# Antibody variants against a Synechococcus UPF0033 domain-containing protein

The target is a UPF0033 domain-containing protein from Synechococcus: MDNTIGLDLRGVPCPLNAIRCQLALEKLAVGEGLRVKLDCGEPLESVVNQFLAAGQQVDVEASSAQEATVLITRLSP

The starting antibody Fv, numbered sequentially along each chain: VH: EVQLVQSGAEVKKPGSSVKVSCKASGGTSDPYSISWVRQAPGQGLEWMGVILPNLGLKNYAQKFQGRVTITADESTSTAYMELSSLRSEDTAVYYCARSKNKKLQNVRMDYWGQGTLVTVSS VL: NFMLTQPHSVSESPGKTVTISCTRSSGGIGRVGVQWYQQRPGSAPTTVIYDDNKRPSGVPDRFSGSIDSSSNSASLTISGLKTEDEADYYCQSSESSTLYAVFGGGTKLTVL

Predicted structure:
């Protein structure tokens, strides 16, 4: 929890939301996390798929019909 | 505890479609996934795809891409698997399986339905 | 895409210990988690091990799971074998880069 950075990207369109996540994650060490709020739909799908493909751990912490909170844990550079 | 109850056995002709249902009882509001798995007579388990209904995420095994559609109706706690353009080699028992796991890259099956036999014959 | 390879069959006497292997062809075996499922004849599978070495409630502690990174394999160990353990056993794991599960080919355990 203490080594987790929060980021609220609700209302931010693709691809800017994914770019902001990537820039924030690049500042973290391996094992540190980024907690992101995202609109459901394309923003959520794009960010999840990007970071899974990049080899990071993605956990869903909360969700509703409109938004979700995901925790991205850096596992690789 | 989650219980999964599937629709009954079906006999289908080649070229038709089948839609199998999977109703959950005792589930929670936490994120969850439903996988579909089939098993041909005398064969092993074969993963077909997964849906996370409350997140709108899904993926299919490459072998079934274009023929399988996995859907869910949260108001009835029911997931569906539809397989089109049926062939005799699609004869199998079809299982649904549910996971409560939050880690997306671990597609795991915690609870299993009883299975639905689909027979494809002329 | 990776494969999980299991022996086709194993057998052992009641009261003894058996180990069923599950070898992953590419990618690290321990990266995302390994599950083990038991399927008795005519029945649906049930989960006996999840996340490498964890047992669901109701699964006896004579069932255990382990990972060997050096051989890139997982193992299911059943001690104190009982005739009721005679079943097919499947290992299962996932791609790390997408939502995608893969089953091993299954192992028929005979308890003689």
């Amino acid at each position: 929890m203490d080594n987790t950075i929060g980021l609220d990207l609700r209302g931010v369109p693709c691809p800017l939301n994914a770019i902001r996540c990537q820039l924030a994650l690049e500042k973290l060490a391996v094992g540190e996390g980024l907690r992101v709020k995202l609109d459901c739909g394309e923003p959520l799908e794009s960010v999840v798929n990007q970071f899974l493909a990049a080899g990071q751990q993605v956990d869903v912490e909360a969700s509703s019909a409109q938004e979700a909170t995901v925790l991205i844990t850096r596992l690789s550079p | 505890e989650v219980q999964l109850v599937q629709s009954g056995a079906e006999v289908k002709k080649p070229g038709s479609s089948v839609k199998v249902s999977c109703k959950a009882s005792g589930g929670t509001s936490d994120p969850y996934s439903i996988s579909w798995v089939r098993q041909a007579p005398g064969q092993g388990l074969e993963w077909m795809g997964v849906i996370l209904p409350n997140l709108g995420l899904k993926n299919y095994a490459q072998k079934f891409q274009g023929r399988v559609t996995i859907t869910a109706d949260e108001s009835t706690s029911t997931a569906y698997m539809e397989l089109s353009s049926l062939r005799s080699e699609d004869t199998a028992v079809y299982y649904c399986a549910r996971s409560k796991n939050k880690k997306l890259q671990n597609v795991r099956m915690d609870y299993w339905g009883q299975g639905t036999l689909v027979t494809v014959s002329s | 895409n990776f494969m999980l390879t299991q022996p086709h069959s194993v057998s052992e006497s009641p009261g003894k210990t058996v180990t069923i292997s599950c070898t992953r062809s590419s990618g690290g075996i321990g990266r995302v988690g390994v599950q083990w499922y038991q399927q008795r004849p005519g029945s649906a599978p049930t989960t006996v091990i999840y996340d490498d070495n964890k047992r669901p409630s109701g699964v006896p502690d004579r069932f255990s799971g382990s990972i060997d990174s050096s051989s890139n394999s997982a193992s299911l160990t059943i001690s104190g074998l009982k005739t009721e353990d005679e079943a097919d056993y499947y290992c299962q794991s996932s791609e790390s880069s997408t939502l995608y599960a893969v089953f091993g080919g299954g192992t028929k355990l005979t308890v003689l």

All structures here are computed, and every effect on binding is a prediction that has not been tested by experiment.

## VH K to R at position 103

Problem: What does swapping K to R at position 103, in CDR-H3, do to the starting design?

Solution: The variant is predicted to bind far more tightly and becomes the parent sequence. Lysine only rests against target Q57. Arginine keeps that contact, adds a hydrogen bond to Q57 and forms a salt bridge with target D59. Both side chains are positive, so the gain probably comes from arginine's broad guanidinium group, which can engage two partners at once.

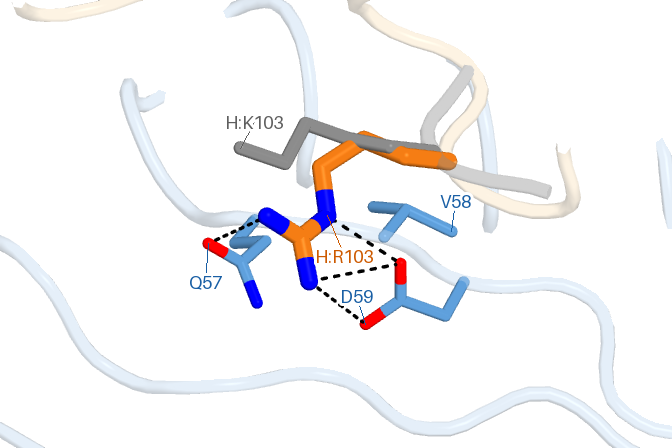
VH K to R at position 103, with the old side chain gray, the new one orange, and target Q57, V58 and D59 blue. Here and below, any dashes link polar atoms that lie close in one sampled model; the text goes by what most predictions agree on, which may be fewer bonds.

## VH L to V at position 55

Problem: How does L to V at position 55, in CDR-H2, compare with the parent sequence?

Solution: It ranks about the same, and the swap is not kept. Leucine touches target L44 and V60, while the shorter valine reaches only L44. Elsewhere, VH L57 gains contact with target V48 and VH K102 loses its packing against V60. These small changes may offset one another.

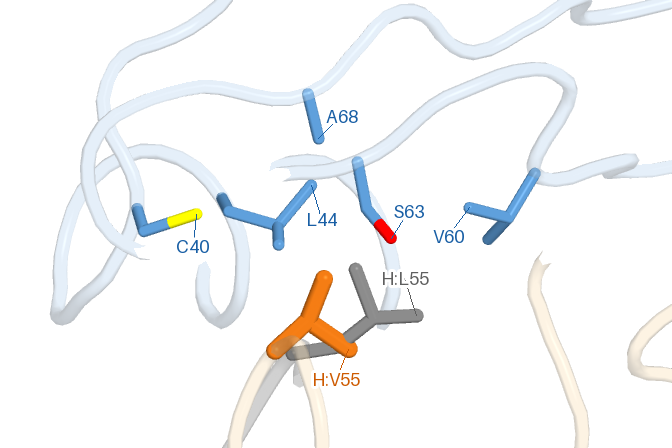
VH L to V at position 55, near target C40, L44, V60 and S63.

## VL S to M at position 97

Problem: What follows from S to M at position 97, in CDR-L3?

Solution: Predicted affinity falls, so serine stays. Serine only grazes target L52 and A53, whereas methionine lies against target G55. Meanwhile, VH L104 trades target V48 for L52. A longer side chain here may nudge the neighboring CDR-H3 loop out of its preferred fit.

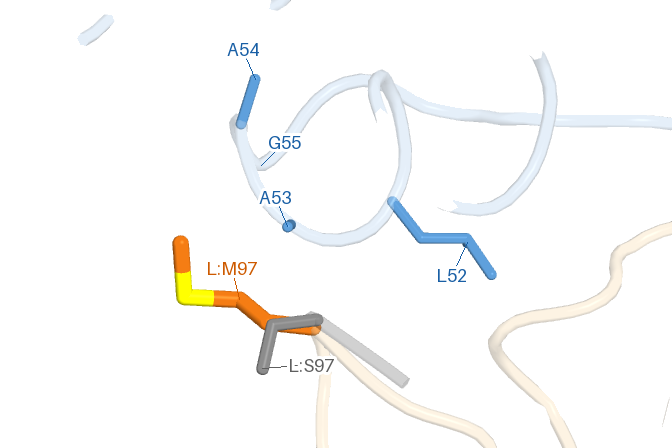
VL S to M at position 97, with target L52, A53, A54 and G55.

## VH V to I at position 107

Problem: What is the effect of V to I at position 107, further along CDR-H3?

Solution: Predicted affinity is essentially unchanged, and the parent sequence keeps valine. Neither residue makes a lasting contact with the target, so the extra carbon appears to have nothing to add to the interface.

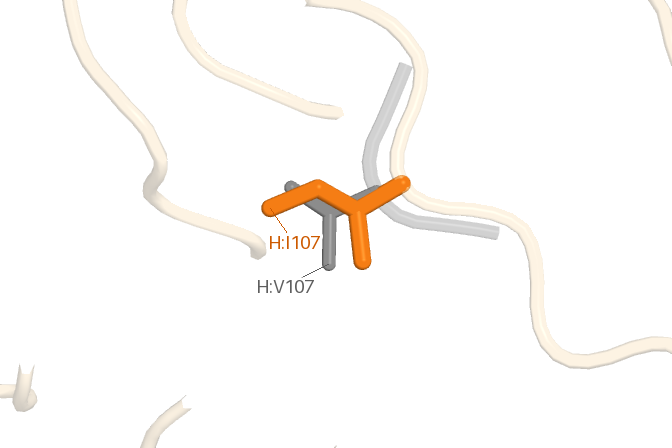
VH V to I at position 107, with no target residue near enough to draw.

## VH Q to I at position 105

Problem: How does a variant with Q to I at position 105 of CDR-H3 fare?

Solution: It is expected to be a much weaker binder and is set aside. Glutamine sits against target L52 and Q57 and hydrogen-bonds to the backbone of target Q56 and V58. The variant cannot be placed reliably on the target, so its contacts are unknown. Isoleucine's side chain cannot form hydrogen bonds, which makes the loss of those anchors a likely cause.

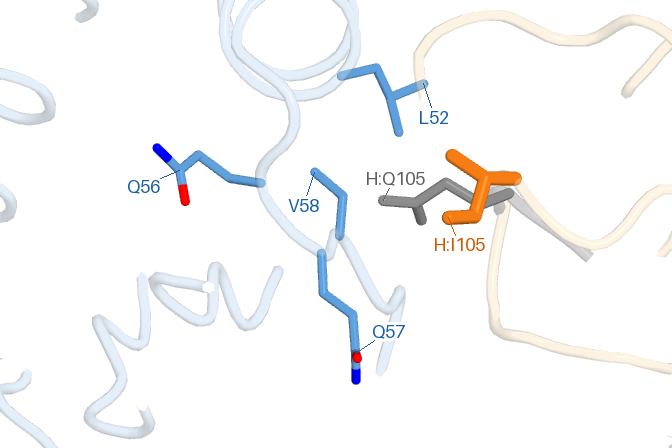
VH Q to I at position 105, with target L52, Q56, Q57 and V58.

## VH K to D at position 102

Problem: What happens with K to D at position 102, also in CDR-H3?

Solution: The variant ranks far worse, and lysine is retained. VH K102 leans on target V60, and their backbones share a hydrogen bond. With aspartate, no dependable bound arrangement emerges. One possibility is that a negative charge is unwelcome here, since target V60 lies between the acidic D59 and E61.

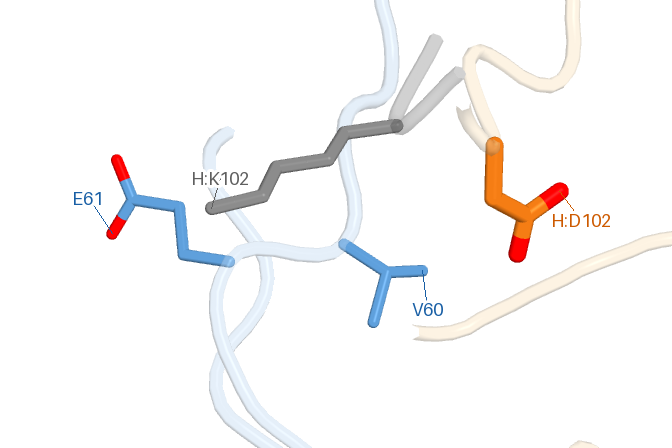
VH K to D at position 102, beside target V60 and E61.

## VL S to Y at position 97

Problem: Where does S to Y at position 97 of CDR-L3 leave the design?

Solution: It is predicted to bind far more weakly, so the swap is dropped. Tyrosine, like serine, only brushes target L52 and A53, and the contacts do not explain the fall. Together with the methionine result, it suggests that this position suits a small residue.

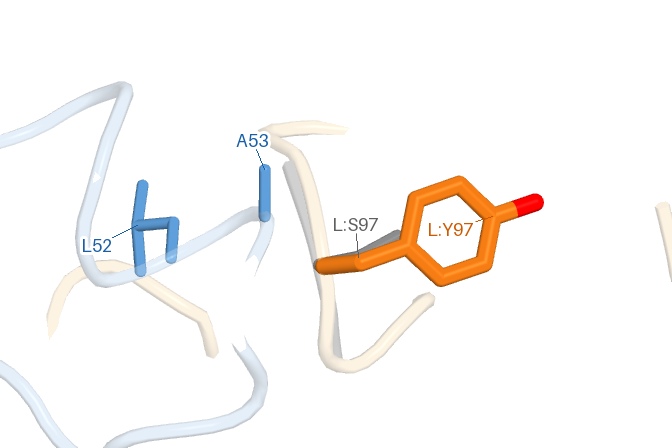
VL S to Y at position 97, beside target L52 and A53.

## VH P to K at position 31 and L to I at position 104

Problem: What comes of pairing P to K at position 31, in CDR-H1, with L to I at position 104, in CDR-H3?

Solution: Predicted affinity falls sharply, and neither swap is carried forward. Proline nestles against target V60 and A62, but lysine merely skims the stretch from V60 to S63. Isoleucine keeps leucine's packing and backbone hydrogen bond with target V58, while exchanging V48 and V60 for L52. VL R31 gains a hydrogen bond to the backbone of target G55. Both swaps loosen contact with V60, which may matter, but this variant cannot divide the blame.

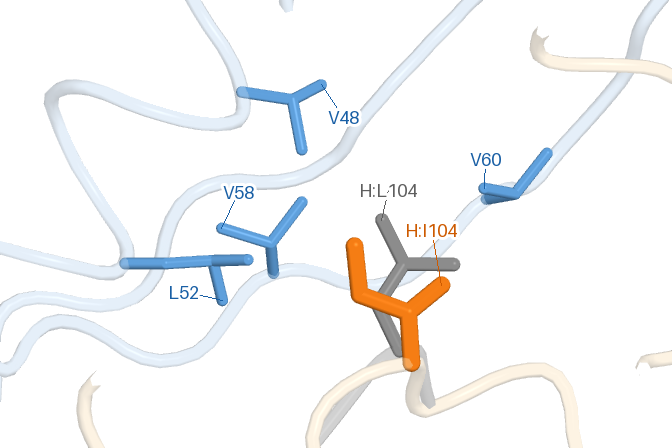
VH L to I at position 104, among target V48, L52, V58 and V60.

## VH L to V at position 104

Problem: What does L to V at position 104 do as a single swap?

Solution: The variant is predicted to bind about as well as the parent sequence, which keeps leucine. Valine makes the same contacts as isoleucine, holding target V58 and replacing V48 and V60 with L52. VH N54 also gains a hydrogen bond to target S63. This shift in packing seems tolerable, which casts suspicion on lysine at VH position 31 in the previous variant without proving it responsible.

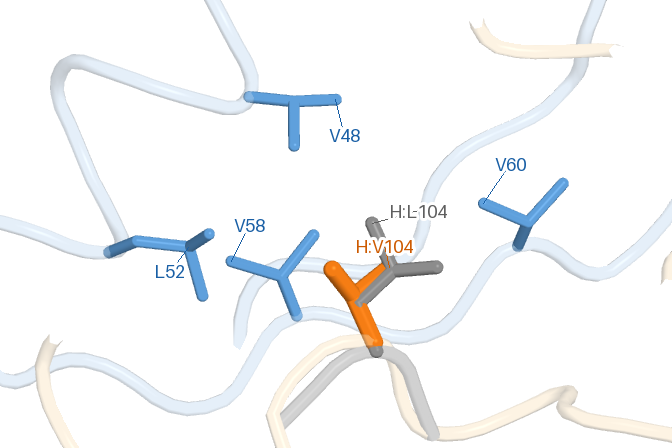
VH L to V at position 104, among target V48, L52, V58 and V60.

## VH K to Y at position 102

Problem: How does the design respond to K to Y at position 102 of CDR-H3?

Solution: It is predicted to bind much worse, so lysine stays. Tyrosine preserves both the backbone hydrogen bond and the packing with target V60, and VH L104 adds contact with target L52. The contacts therefore leave the result unexplained. Since aspartate also ranks poorly, lysine's positive charge or flexibility may be what counts.

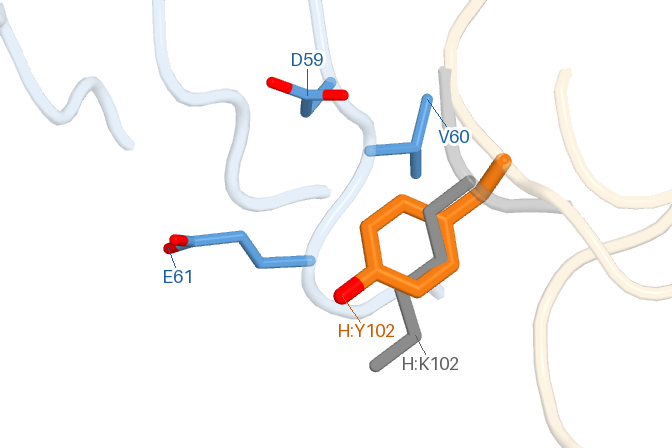
VH K to Y at position 102, alongside target D59, V60 and E61.

## VH R to W at position 103

Problem: What results from R to W at position 103 of CDR-H3?

Solution: A far weaker binder is expected, and arginine remains. Tryptophan still lies against target Q57 but loses the hydrogen bond to it and the salt bridge with D59. VH Q105 also loses its packing against Q57, while VL L99 picks up target L52. Aromatic bulk appears to be a poor substitute for arginine's polar bonds.

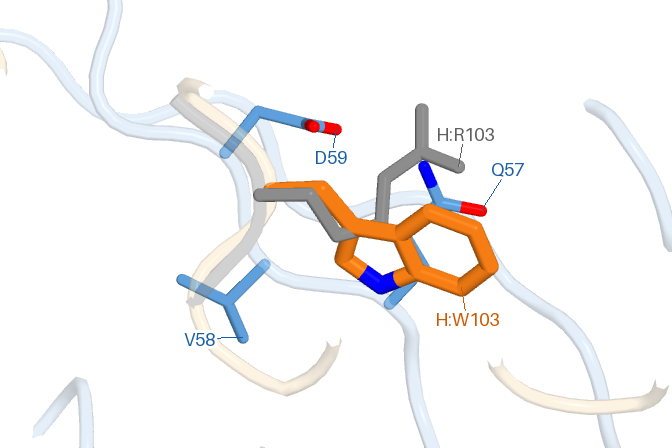
VH R to W at position 103, alongside target Q57, V58 and D59.

## VL L to M at position 99

Problem: How does L to M at position 99, in CDR-L3, rank?

Solution: It ranks better, and this variant becomes the parent sequence. Leucine has no consistent contact with the target, and methionine only just reaches target L52. More changes elsewhere: VH L104 gains contact with L52, VH L55 meets target S63, and VL S97 forms a backbone hydrogen bond with target A53. The flexible methionine may help indirectly, by letting the surrounding loops settle.

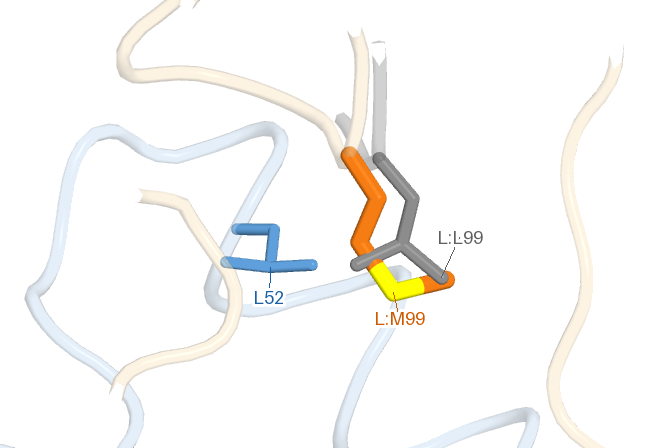
VL L to M at position 99, next to target L52.

## VH L to V at position 55, with VL M99 present

Problem: What does L to V at position 55 do in the new parent sequence?

Solution: Predicted affinity again holds level, and leucine is kept. Both residues touch target L44 and S63, but valine contacts C40 in place of V60. VH R103 loses some packing against target D59, and the bond between VL S97 and target A53 disappears. Position 55 seems to accept either aliphatic side chain.

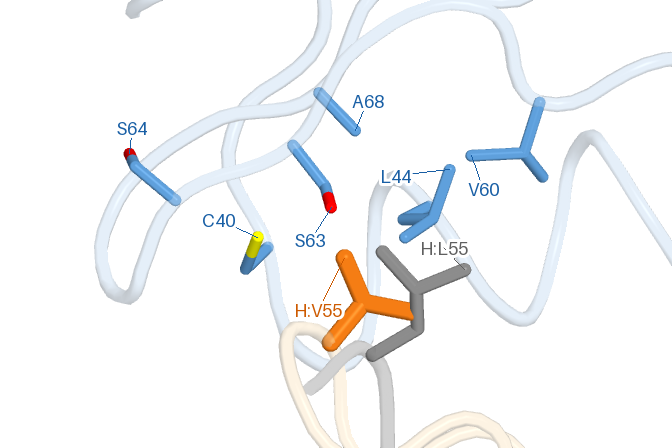
VH L to V at position 55, with target C40, L44, V60 and S63.

## VH G to N at position 56 and K to S at position 102

Problem: What is the joint effect of G to N at position 56, in CDR-H2, and K to S at position 102, in CDR-H3?

Solution: The variant is predicted to bind more weakly, and both swaps are discarded. Neither residue at position 56 engages the target steadily. Serine retains lysine's contacts with target V60 and adds another hydrogen bond to its backbone, so the contacts offer no clear cause. Losing lysine would fit the other results at position 102, but replacing a flexible glycine could also strain CDR-H2.

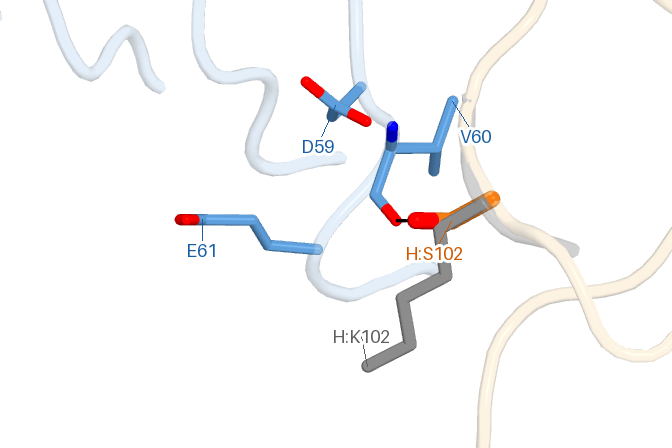
VH K to S at position 102, with target D59, V60 and E61.

## VH P to V at position 31 and L to V at position 55

Problem: What happens when P to V at position 31, in CDR-H1, accompanies L to V at position 55, in CDR-H2?

Solution: Predicted affinity rises, and both swaps enter the parent sequence. Proline touches only target V60 in this background, while VH V31 covers V60 and A62. VH V55 keeps V60 but gives up target L44 and S63. New hydrogen bonds run from VH D30 to the backbone of S63 and from VH K102 to that of target E61, although VL S97 loses its bond to target A53. Because the position 55 swap is neutral alone, the gain probably depends on V31, either by itself or together with V55.

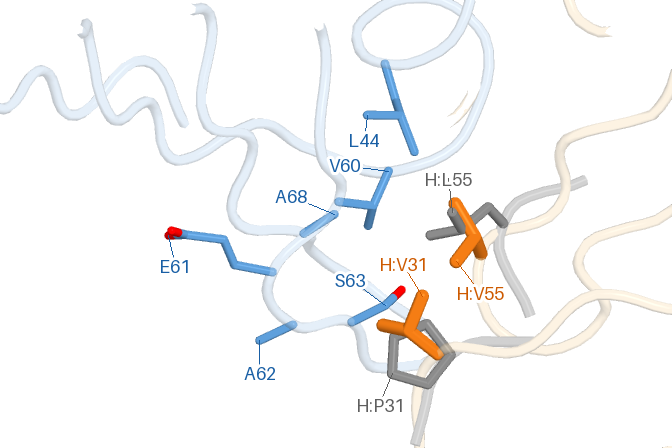
VH P to V at position 31 and L to V at position 55, with target L44, V60, E61, A62 and S63.

## VH L to Y at position 57 and R to H at position 103

Problem: How do L to Y at position 57, in CDR-H2, and R to H at position 103, in CDR-H3, fare together?

Solution: The pair ranks far worse and is not adopted. Leucine rests on target E45 and V48, whereas tyrosine moves along the helix to N49 and L52. Histidine still touches target Q57 and D59 but lacks arginine's hydrogen bond and salt bridge. Target V48 gains VH V55 but loses VH L104, and packing against target E61 and A62 also slips. Either swap could contribute.

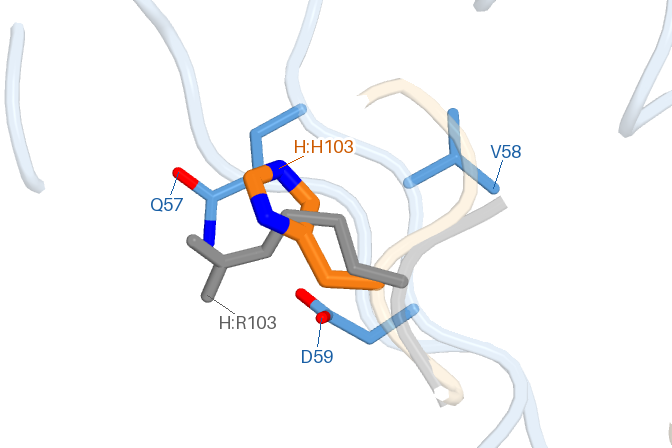
VH R to H at position 103, with target Q57, V58 and D59.

## VH R to H at position 103

Problem: What does R to H at position 103 do on its own?

Solution: The variant is predicted to bind worse, so arginine stays. Histidine hydrogen-bonds to target D59 but forms no salt bridge and loses Q57. Hydrogen bonds from VH D30 to target S63 and from VH Q105 to target Q56 also vanish. Being shorter and mostly uncharged, histidine probably cannot serve both of arginine's partners as well. The steeper fall in the previous variant suggests that tyrosine at VH position 57 adds a cost there.

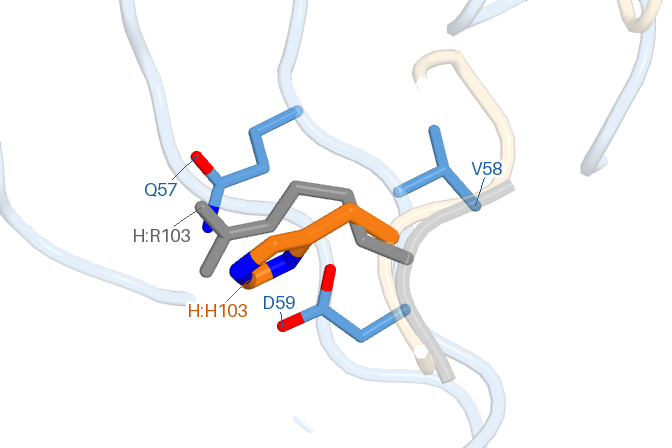
VH R to H at position 103, beside target Q57, V58 and D59.

## The final design and what this target wants

The best design carries VH P to V at position 31, L to V at position 55 and K to R at position 103, plus VL L to M at position 99. It is predicted to bind far more tightly than the start, and its interface is modeled with confidence.

Its sequence: VH: EVQLVQSGAEVKKPGSSVKVSCKASGGTSDVYSISWVRQAPGQGLEWMGVILPNVGLKNYAQKFQGRVTITADESTSTAYMELSSLRSEDTAVYYCARSKNKRLQNVRMDYWGQGTLVTVSS VL: NFMLTQPHSVSESPGKTVTISCTRSSGGIGRVGVQWYQQRPGSAPTTVIYDDNKRPSGVPDRFSGSIDSSSNSASLTISGLKTEDEADYYCQSSESSTMYAVFGGGTKLTVL

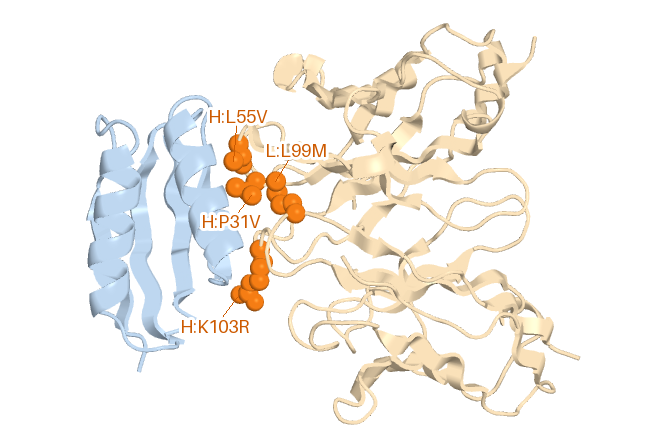
The whole final complex, with the target pale blue, the binder pale orange and the side chains that differ from the start as orange spheres.

The predictions favor a binder whose CDR-H3 runs along the target strand from Q57 to E61, with VH positions 102 to 105 carrying the interface. They prefer lysine at 102, whose backbone pairs with target V60, and arginine at 103, which links target Q57 and D59. Position 104 takes leucine or valine, pairing with the backbone of target V58 and facing hydrophobic residues. At 105 they favor glutamine, which bonds to the backbone of target Q56 and V58.

Around this core, modest nonpolar side chains are favored: valine at VH 31 over target V60 and A62, valine or leucine at VH 55, leucine at VH 57 against the target helix, and methionine at VL 99 near target L52.

The predictions argue against bulky residues at VL 97, aspartate or tyrosine at VH 102, tryptophan or histidine at VH 103, and isoleucine at VH 105. Lysine at VH 31 and tyrosine at VH 57 also look unfavorable, though each appears only alongside another swap.